A phenylalanine stands out from a helix of the target, large ribosomal subunit protein uL22, beside a patch of aliphatic side chains rimmed with charges. The binder, an 85-residue minibinder, lays two helices across this surface. All structures and outcomes described here come from computation, and none has been measured.

Target sequence: METIAKHRYARTSAQKARLVADLIRGKKVAQALEILTFTNKKAAALVKKVLESAIANAEHNDGADIDDLKVAKIFVDEGPSMKRVMPRAKGRADRILKRTSHITVVVSDR

Starting binder: SSEKIKRVRKIYGRILDTLFRVKRMKKRRLKKLEKKGKKYGNSEEEKEEIENLKEKIQRLRKAIKELIKEYFEEIEELEEEAENQ

The two are predicted to dock like this:
């Protein structure tokens, strides 16, 4: 039994989100949540929200027991990038690139 | 550098898995003792074991937290190194 959750246009780069995703892939959801809670990074908070949504969907739709769930799949796609202008001293402005990503989590009891 | 990142992830992942396994075993023993205590009461030795298990579980939780911090510090350093090459 598989249950999916997805968060599009997350305000973190795919690279940063993948570092977090790679550590939790294949772990039981309780362990993955503990890792994400202990990880003081914006990307970890975003991944945690997606994982929590997948767990809630599994409980509501299928009556799944959290103790039986694991992170069966997790992957991150690049989203669109936004260019922002940051004012600097002496009349100069820097252009900064704001990256986004799409985070997909699949939980399964198998 | 990509090979270094894969190796670090593998090493830390295995240590994390071990710590989670030991913590789970201790939590299972703790649950058994508490269940027995509700039904039959616990001996003085069992009460002491419960306290020791709680302390060890707390230490494992702290160790897991520190290991995760060390992992990301090392991974980020390796990522920065790869970008500068």
């Amino acid at each position: 039994m598989e249950t999916i959750a997805k968060h599009r246009y997350a305000r973190t780069s795919a690279q940063k989100a993948r570092l977090v995703a790679d550590l939790i892939r294949g772990k039981k959801v309780a362990q993955a949540l503990e890792i994400l809670t202990f990880t003081n990074k914006k990307a970890a908070a975003l991944v945690k929200k997606v994982l929590e949504s997948a767990i809630a969907n599994a409980e509501h739709n299928d009556g799944a027991d959290i103790d039986d769930l694991k992170v069966a799949k997790i992957f991150v796609d690049e989203g669109p990038s936004m260019k922002r202008v940051m004012p600097r001293a002496k009349g100069r402005a820097d252009r900064i690139l704001k990256r986004t990503s799409h985070i997909t989590v699949v939980v399964s009891d198998r | 550098s990509s090979e270094k990142i894969k190796r670090v992830r593998k090493i830390y992942g295995r240590i994390l898995d071990t710590l989670f396994r030991v913590k789970r075993m201790k939590k299972r023993r703790l649950k058994k003792l508490e269940k027995k205590g509700k039904k039959y009461g616990n001996s003085e030795e069992e009460k002491e074991e419960i306290e020791n298990l709680k302390e060890k579980i707390q230490r494992l939780r702290k160790a897991i937290k520190e290991l995760i911090k060390e992992y990301f510090e090392e991974i980020e350093e390796l990522e920065e190194e790869a970008e500068n090459q």

The phenylalanine is target F38, and the binder's second helix covers it along with target L19, V20, L23 and I35. The first helix forms salt bridges with target D22, K27 and E34. Each mutant is compared with its parent, the best design up to that point.

The first mutant carries N52D, at a second-helix position with no lasting contact with the target. In this model, N52D appears to leave the binder no better or worse at binding. The aspartate also stays clear of the target, which probably explains the tolerance, although binder R61 gains a salt bridge to target E34. The starting design remains the parent.

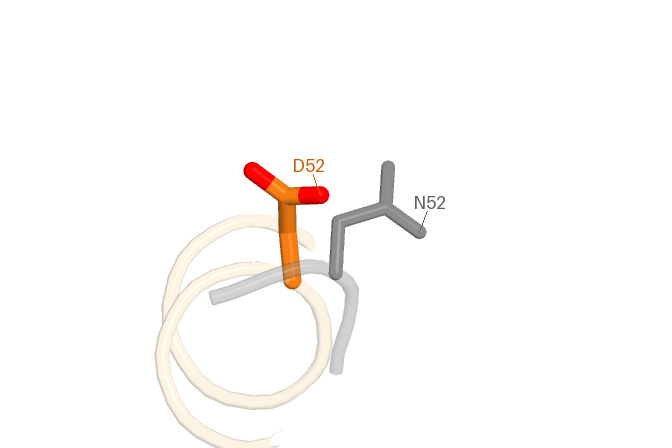
N52D, with the old side chain gray and the new one orange; target residues, blue in other close-ups, are too distant to appear. Dashes in these pictures mark polar contacts in a single prediction; some don't hold up in repeat predictions, and the text doesn't count them.

Y71F removes the hydroxyl from a second-helix tyrosine that rests on target L23. The predicted outcome is a less stable complex. The ring still meets L23, but binder E79 loses its packing against target L19. The hydroxyl may help to position this end of the helix, and Y71 is retained.

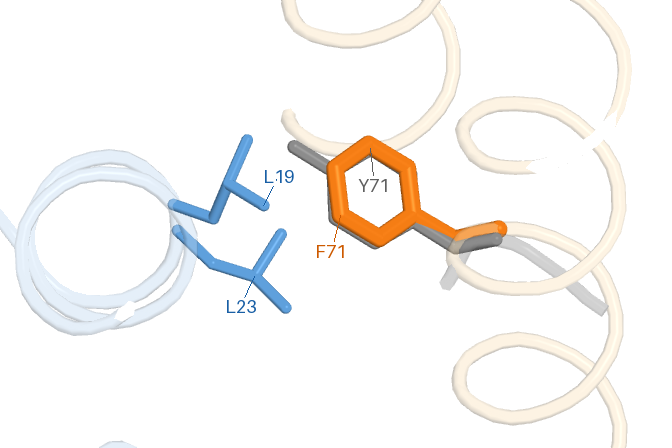
Y71F beside target L19 and L23.

F72I alters the neighboring residue, whose ring spans target L19, V20, L23, T39 and K41. The computed consequence is weakened binding. Isoleucine reaches only L19 and T39, suggesting that a smaller, branched side chain cannot cover this broad patch. The parent keeps F72.

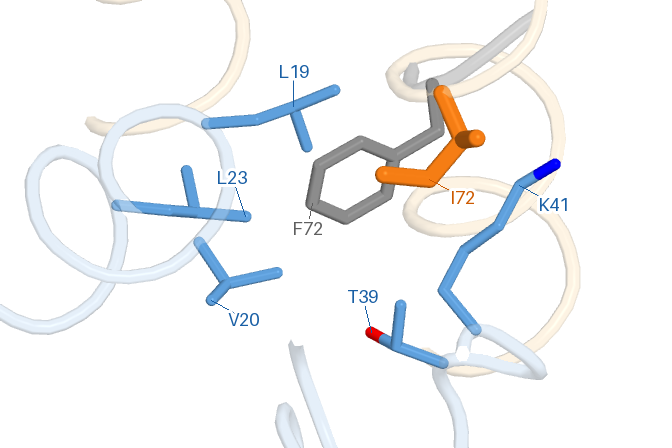
F72I among target L19, V20, L23, T39 and K41.

E46D+I64T+E76D changes three positions in the second helix. Binder E46 has no steady partner on the target, I64 lies against target F38, and E76 pairs with target K41. This mutant is predicted to bind more strongly than the parent, and it takes the parent's place. D46 remains out of contact, T64 still meets F38, and D76 keeps the salt bridge. A shorter acid might hold the lysine with less loss of flexibility, but the contacts do not explain the gain, and no single replacement can be credited.

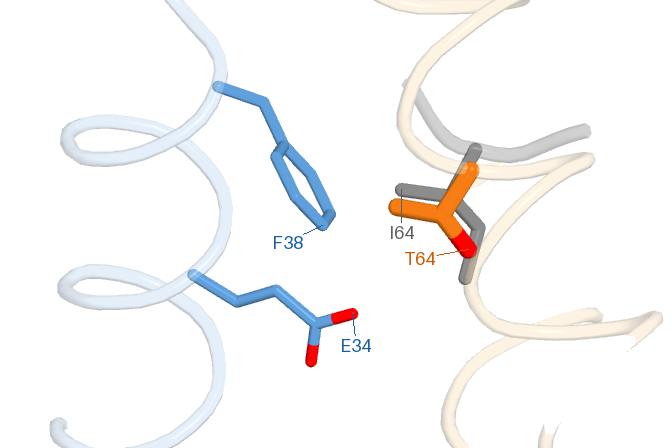
I64T beside target E34 and F38.

D17E lengthens a first-helix acid that forms a salt bridge with target K27. In the model, this leaves the binder worse at binding, so D17 stays. The bridge survives, and the contacts offer no clear cause. Perhaps the extra methylene makes the same pairing less favorable in geometry.

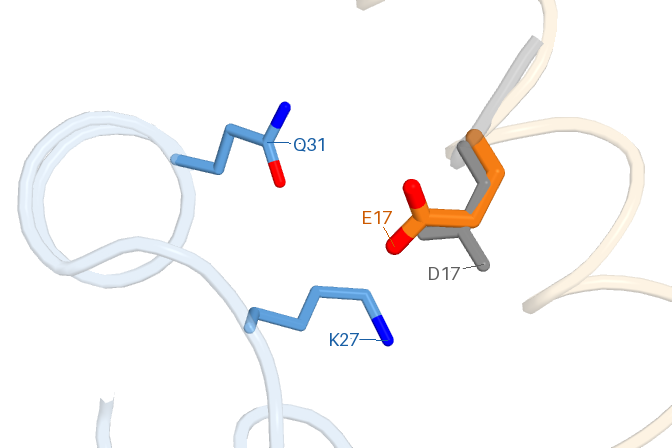
D17E with target K27 and Q31.

D76W puts a large aromatic group in place of the acid paired with target K41. Its predicted effect is to destabilize the complex. Tryptophan lies against target K16, L19 and K41, but the salt bridge is gone and binder F72 no longer touches K41. The added packing apparently fails to repay these losses, and D76 is kept.

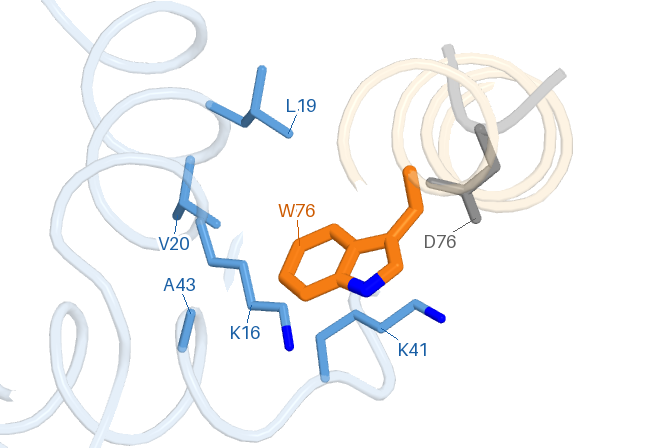
D76W among target K16, L19, V20, K41 and A43.

K65R exchanges one long, basic side chain for another where the second helix leans on target F38. The modelled consequence is preserved binding. Arginine meets F38 too, presumably because either residue can offer its hydrocarbon stem to the ring. The parent is unchanged.

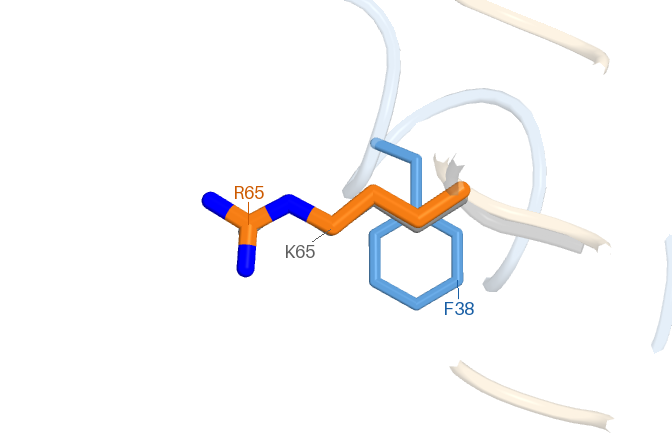
K65R next to target F38.

R24V+F72K+E79D involves both helices. In the parent, R24 sits near the like charge of target K28, F72 covers target V20, L23, T39 and K41, and E79 touches target L19. The mutant is predicted to bind far less strongly and is discarded. The model cannot place it reliably, so its contacts are unknown. A lysine on a largely nonpolar patch, next to target K41, is a plausible cause, though its effect cannot be separated from the other two.

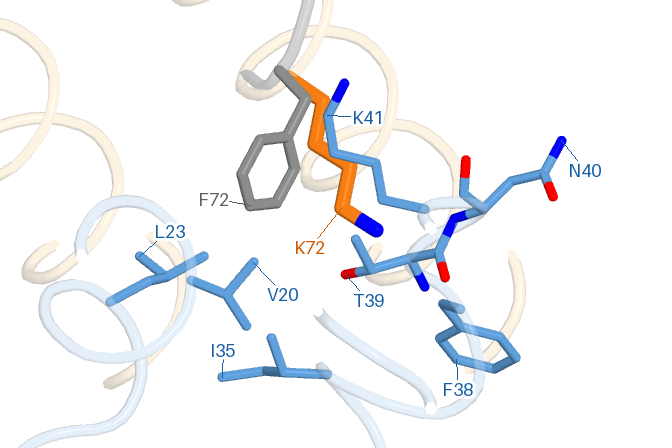
F72K, superimposed on the parent's pose, with target V20, L23, I35, F38, T39, N40 and K41.

K27Y replaces the binder's own K27, a first-helix residue with no persistent target contact. In this model, the replacement appears to improve binding, and the mutant becomes the parent. The tyrosine makes no steady contact either, yet the interface shifts. Binder D17 and the backbone hydrogen bond gained by binder L16 now engage target Q31, while binder F20 trades target E34 and I35 for A30. The benefit seems indirect, perhaps arising from a change in how the first helix is seated.

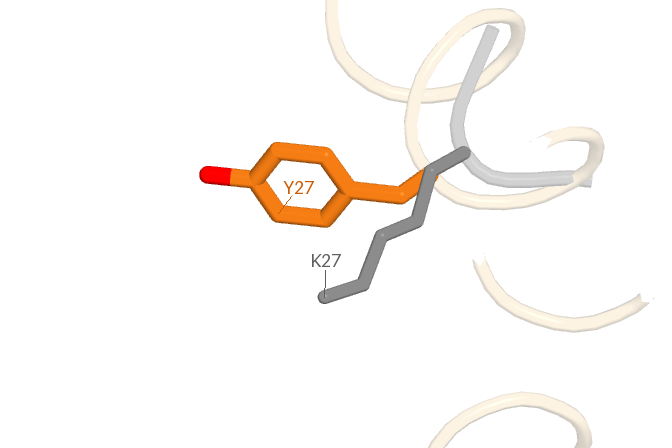
Binder replacement K27Y, with no target residue near enough to be drawn.

R9V+L16M+E79D changes three contacting residues. Binder R9 pairs with target D22 and lies against L23, L16 meets target L23 and Q31, and E79 hydrogen-bonds to target Q15 while touching L19. The computed outcome is a destabilized complex, and the parent stands. M16 adds contact with target I35, but V9 only touches D22, D79 scarcely reaches Q15, and the bridge from binder D76 to target K41 disappears. Lost polar interactions probably outweigh the new packing, although each replacement's share is unknown.

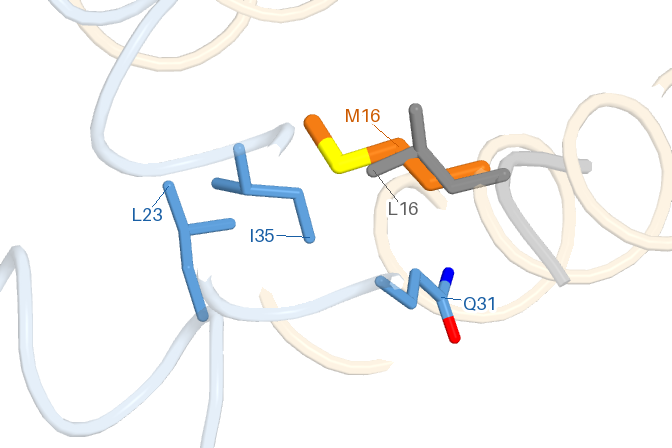
L16M with target L23, Q31 and I35.

F20L substitutes an aliphatic side chain for the first-helix ring that lies over target A30 and Q31. The predicted consequence is greatly weakened binding. Leucine touches target Q31 and I35, binder R9 and L16 lose target L23, and L16 also loses its backbone hydrogen bond with Q31. The flat ring may seat this whole stretch of helix, and it is retained.

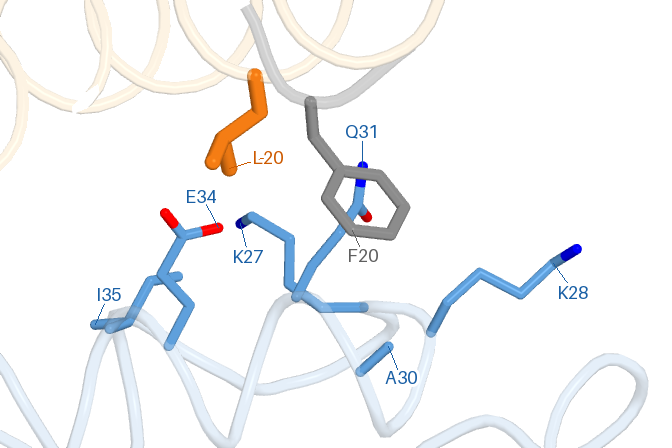
F20L among target K27, K28, A30, Q31, E34 and I35.

R24E reverses the first-helix positive charge that lies near target K28. In the prediction, this mutant seems to bind less strongly than the parent. Glutamate does form a salt bridge with K28, but binder L16 and D17 lose their hydrogen bonds to target Q31, and F20 moves from target A30 to I35. The new pair may draw the helix out of a better arrangement. R24 stays.

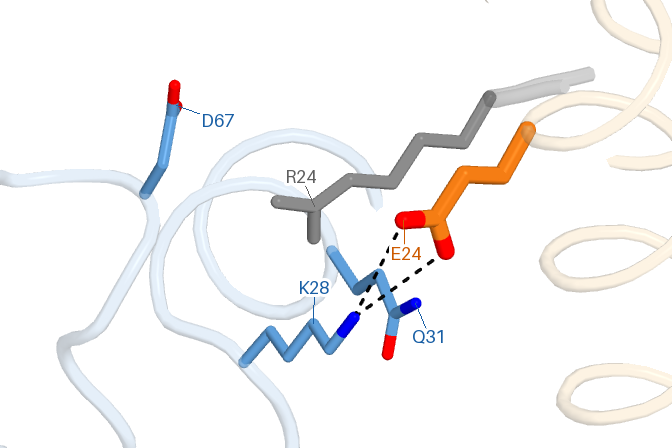
R24E with target K28, Q31 and D67.

Y71F now recurs in the current parent, where the tyrosine still rests on target L23. In this model, it leaves the binder much worse at binding and is dropped. The ring keeps L23, while binder E79 loses target L19 and binder E83 loses a hydrogen bond to target Q15. The repeated loss at E79 supports a positioning role for the hydroxyl, though Y71 has no steady hydrogen bond to the target in either parent.

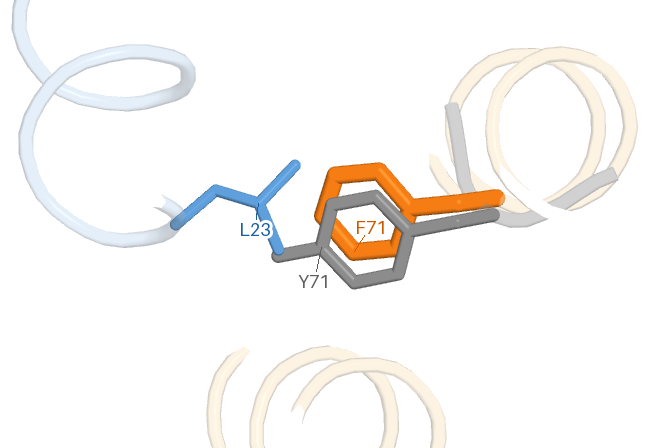
Y71F against target L23.

F20K places a flexible, charged side chain where the binder's ring covers target A30 and Q31. The predicted outcome is severe destabilization, and F20 is kept. No dependable bound arrangement emerges. Lysine removes the flat packing surface and would bring positive charge near target K27 and K28, both likely penalties.

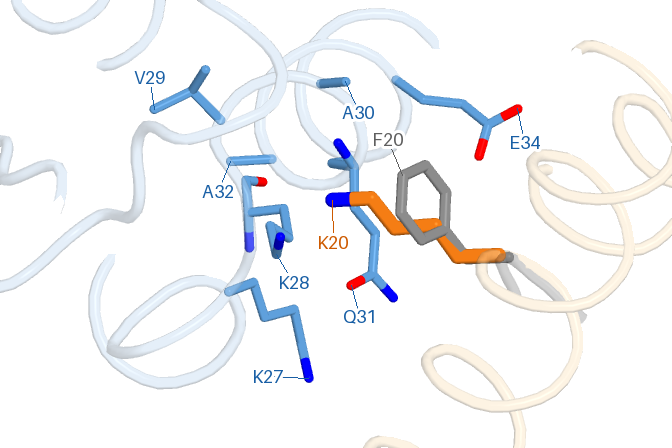
F20K, superimposed on the parent's pose, with target K27, K28, V29, A30, Q31, A32 and E34.

F20M offers a flexible but nonpolar substitute for the same ring over target A30 and Q31. The computed consequence is much weaker binding, so the parent again stands. Methionine settles on target Q31, E34 and I35, and the hydrogen bonds from binder L16 and D17 to Q31 vanish. Taken with leucine and lysine, this suggests that position 20 depends on aromatic shape as well as hydrophobicity.

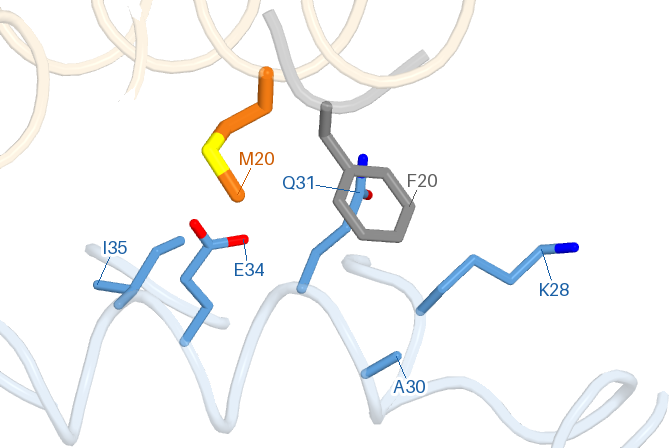
F20M among target K28, A30, Q31, E34 and I35.

D17N neutralizes the binder acid that pairs with target K27 and hydrogen-bonds to Q31, with little change in size. The mutant is expected to bind far less strongly than the parent and is set aside. Asparagine merely grazes K27, and the hydrogen bonds to Q31 are lost at both binder positions 16 and 17. Since glutamate also fares poorly, charge and length both appear to matter.

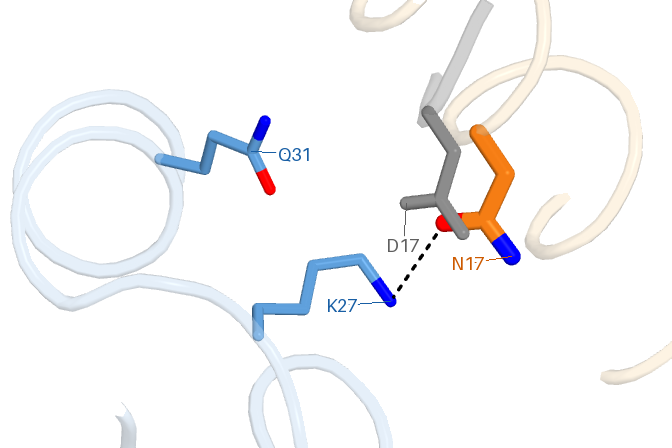
D17N with target K27 and Q31.

F72W enlarges the second-helix ring that covers target V20, L23, T39 and K41. In this model, F72W appears to leave the binder better at binding, and it is adopted. Tryptophan keeps those partners, reaches target L19 and hydrogen-bonds to T39, although some contacts lapse elsewhere, including that of binder L16 with target L23. The indole probably suits this patch because it combines a broad nonpolar face with an NH donor.

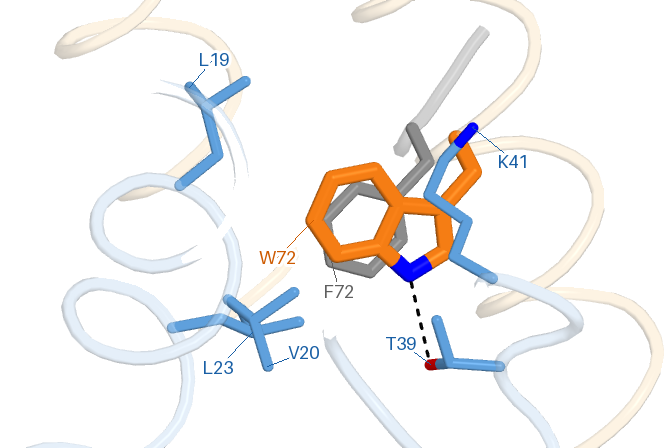
F72W among target L19, V20, L23, T39 and K41.

The best design overall is therefore K27Y+E46D+I64T+F72W+E76D, which is predicted to bind far better than the starting design, with a confidently modelled interface.

Final binder: SSEKIKRVRKIYGRILDTLFRVKRMKYRRLKKLEKKGKKYGNSEEDKEEIENLKEKIQRLRKATKELIKEYWEEIDELEEEAENQ

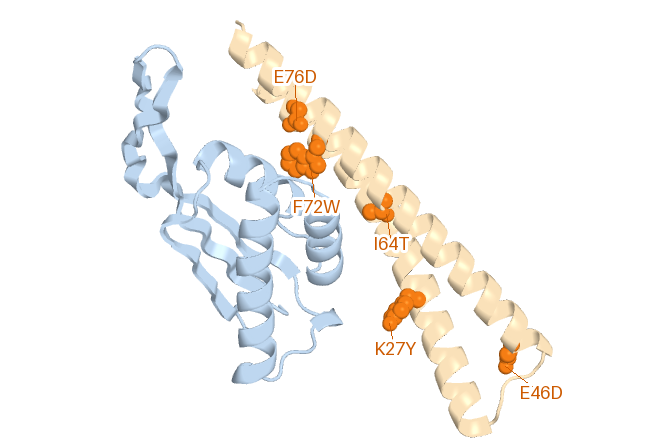
The final complex, with the target pale blue, the binder pale orange and the side chains that differ from the start as orange spheres.

Against this target, the predictions favor an aromatic anchor on each binder helix: phenylalanine at position 20, over target A30 and Q31, and tryptophan at 72, over the patch around target L23 and T39. They prefer tyrosine to phenylalanine at 71, and tyrosine to lysine at binder position 27, outside the direct interface. Target F38 is covered by binder R61, T64, K65 and I68, with arginine serving about equally at 65. Around this packing, the favored design has aspartate at 17 for target K27 and Q31 and an acid at 76 for target K41. It also retains R9 for target D22 and E79 for target Q15, although these are tested only in combinations.

The predictions argue against aliphatic or charged substitutes for the anchor rings, against lengthening or neutralizing binder D17, and against trading the acid at 76 for bulk. They also disfavor reversing the charge of binder R24, where a new salt bridge comes with the loss of the hydrogen bonds around target Q31.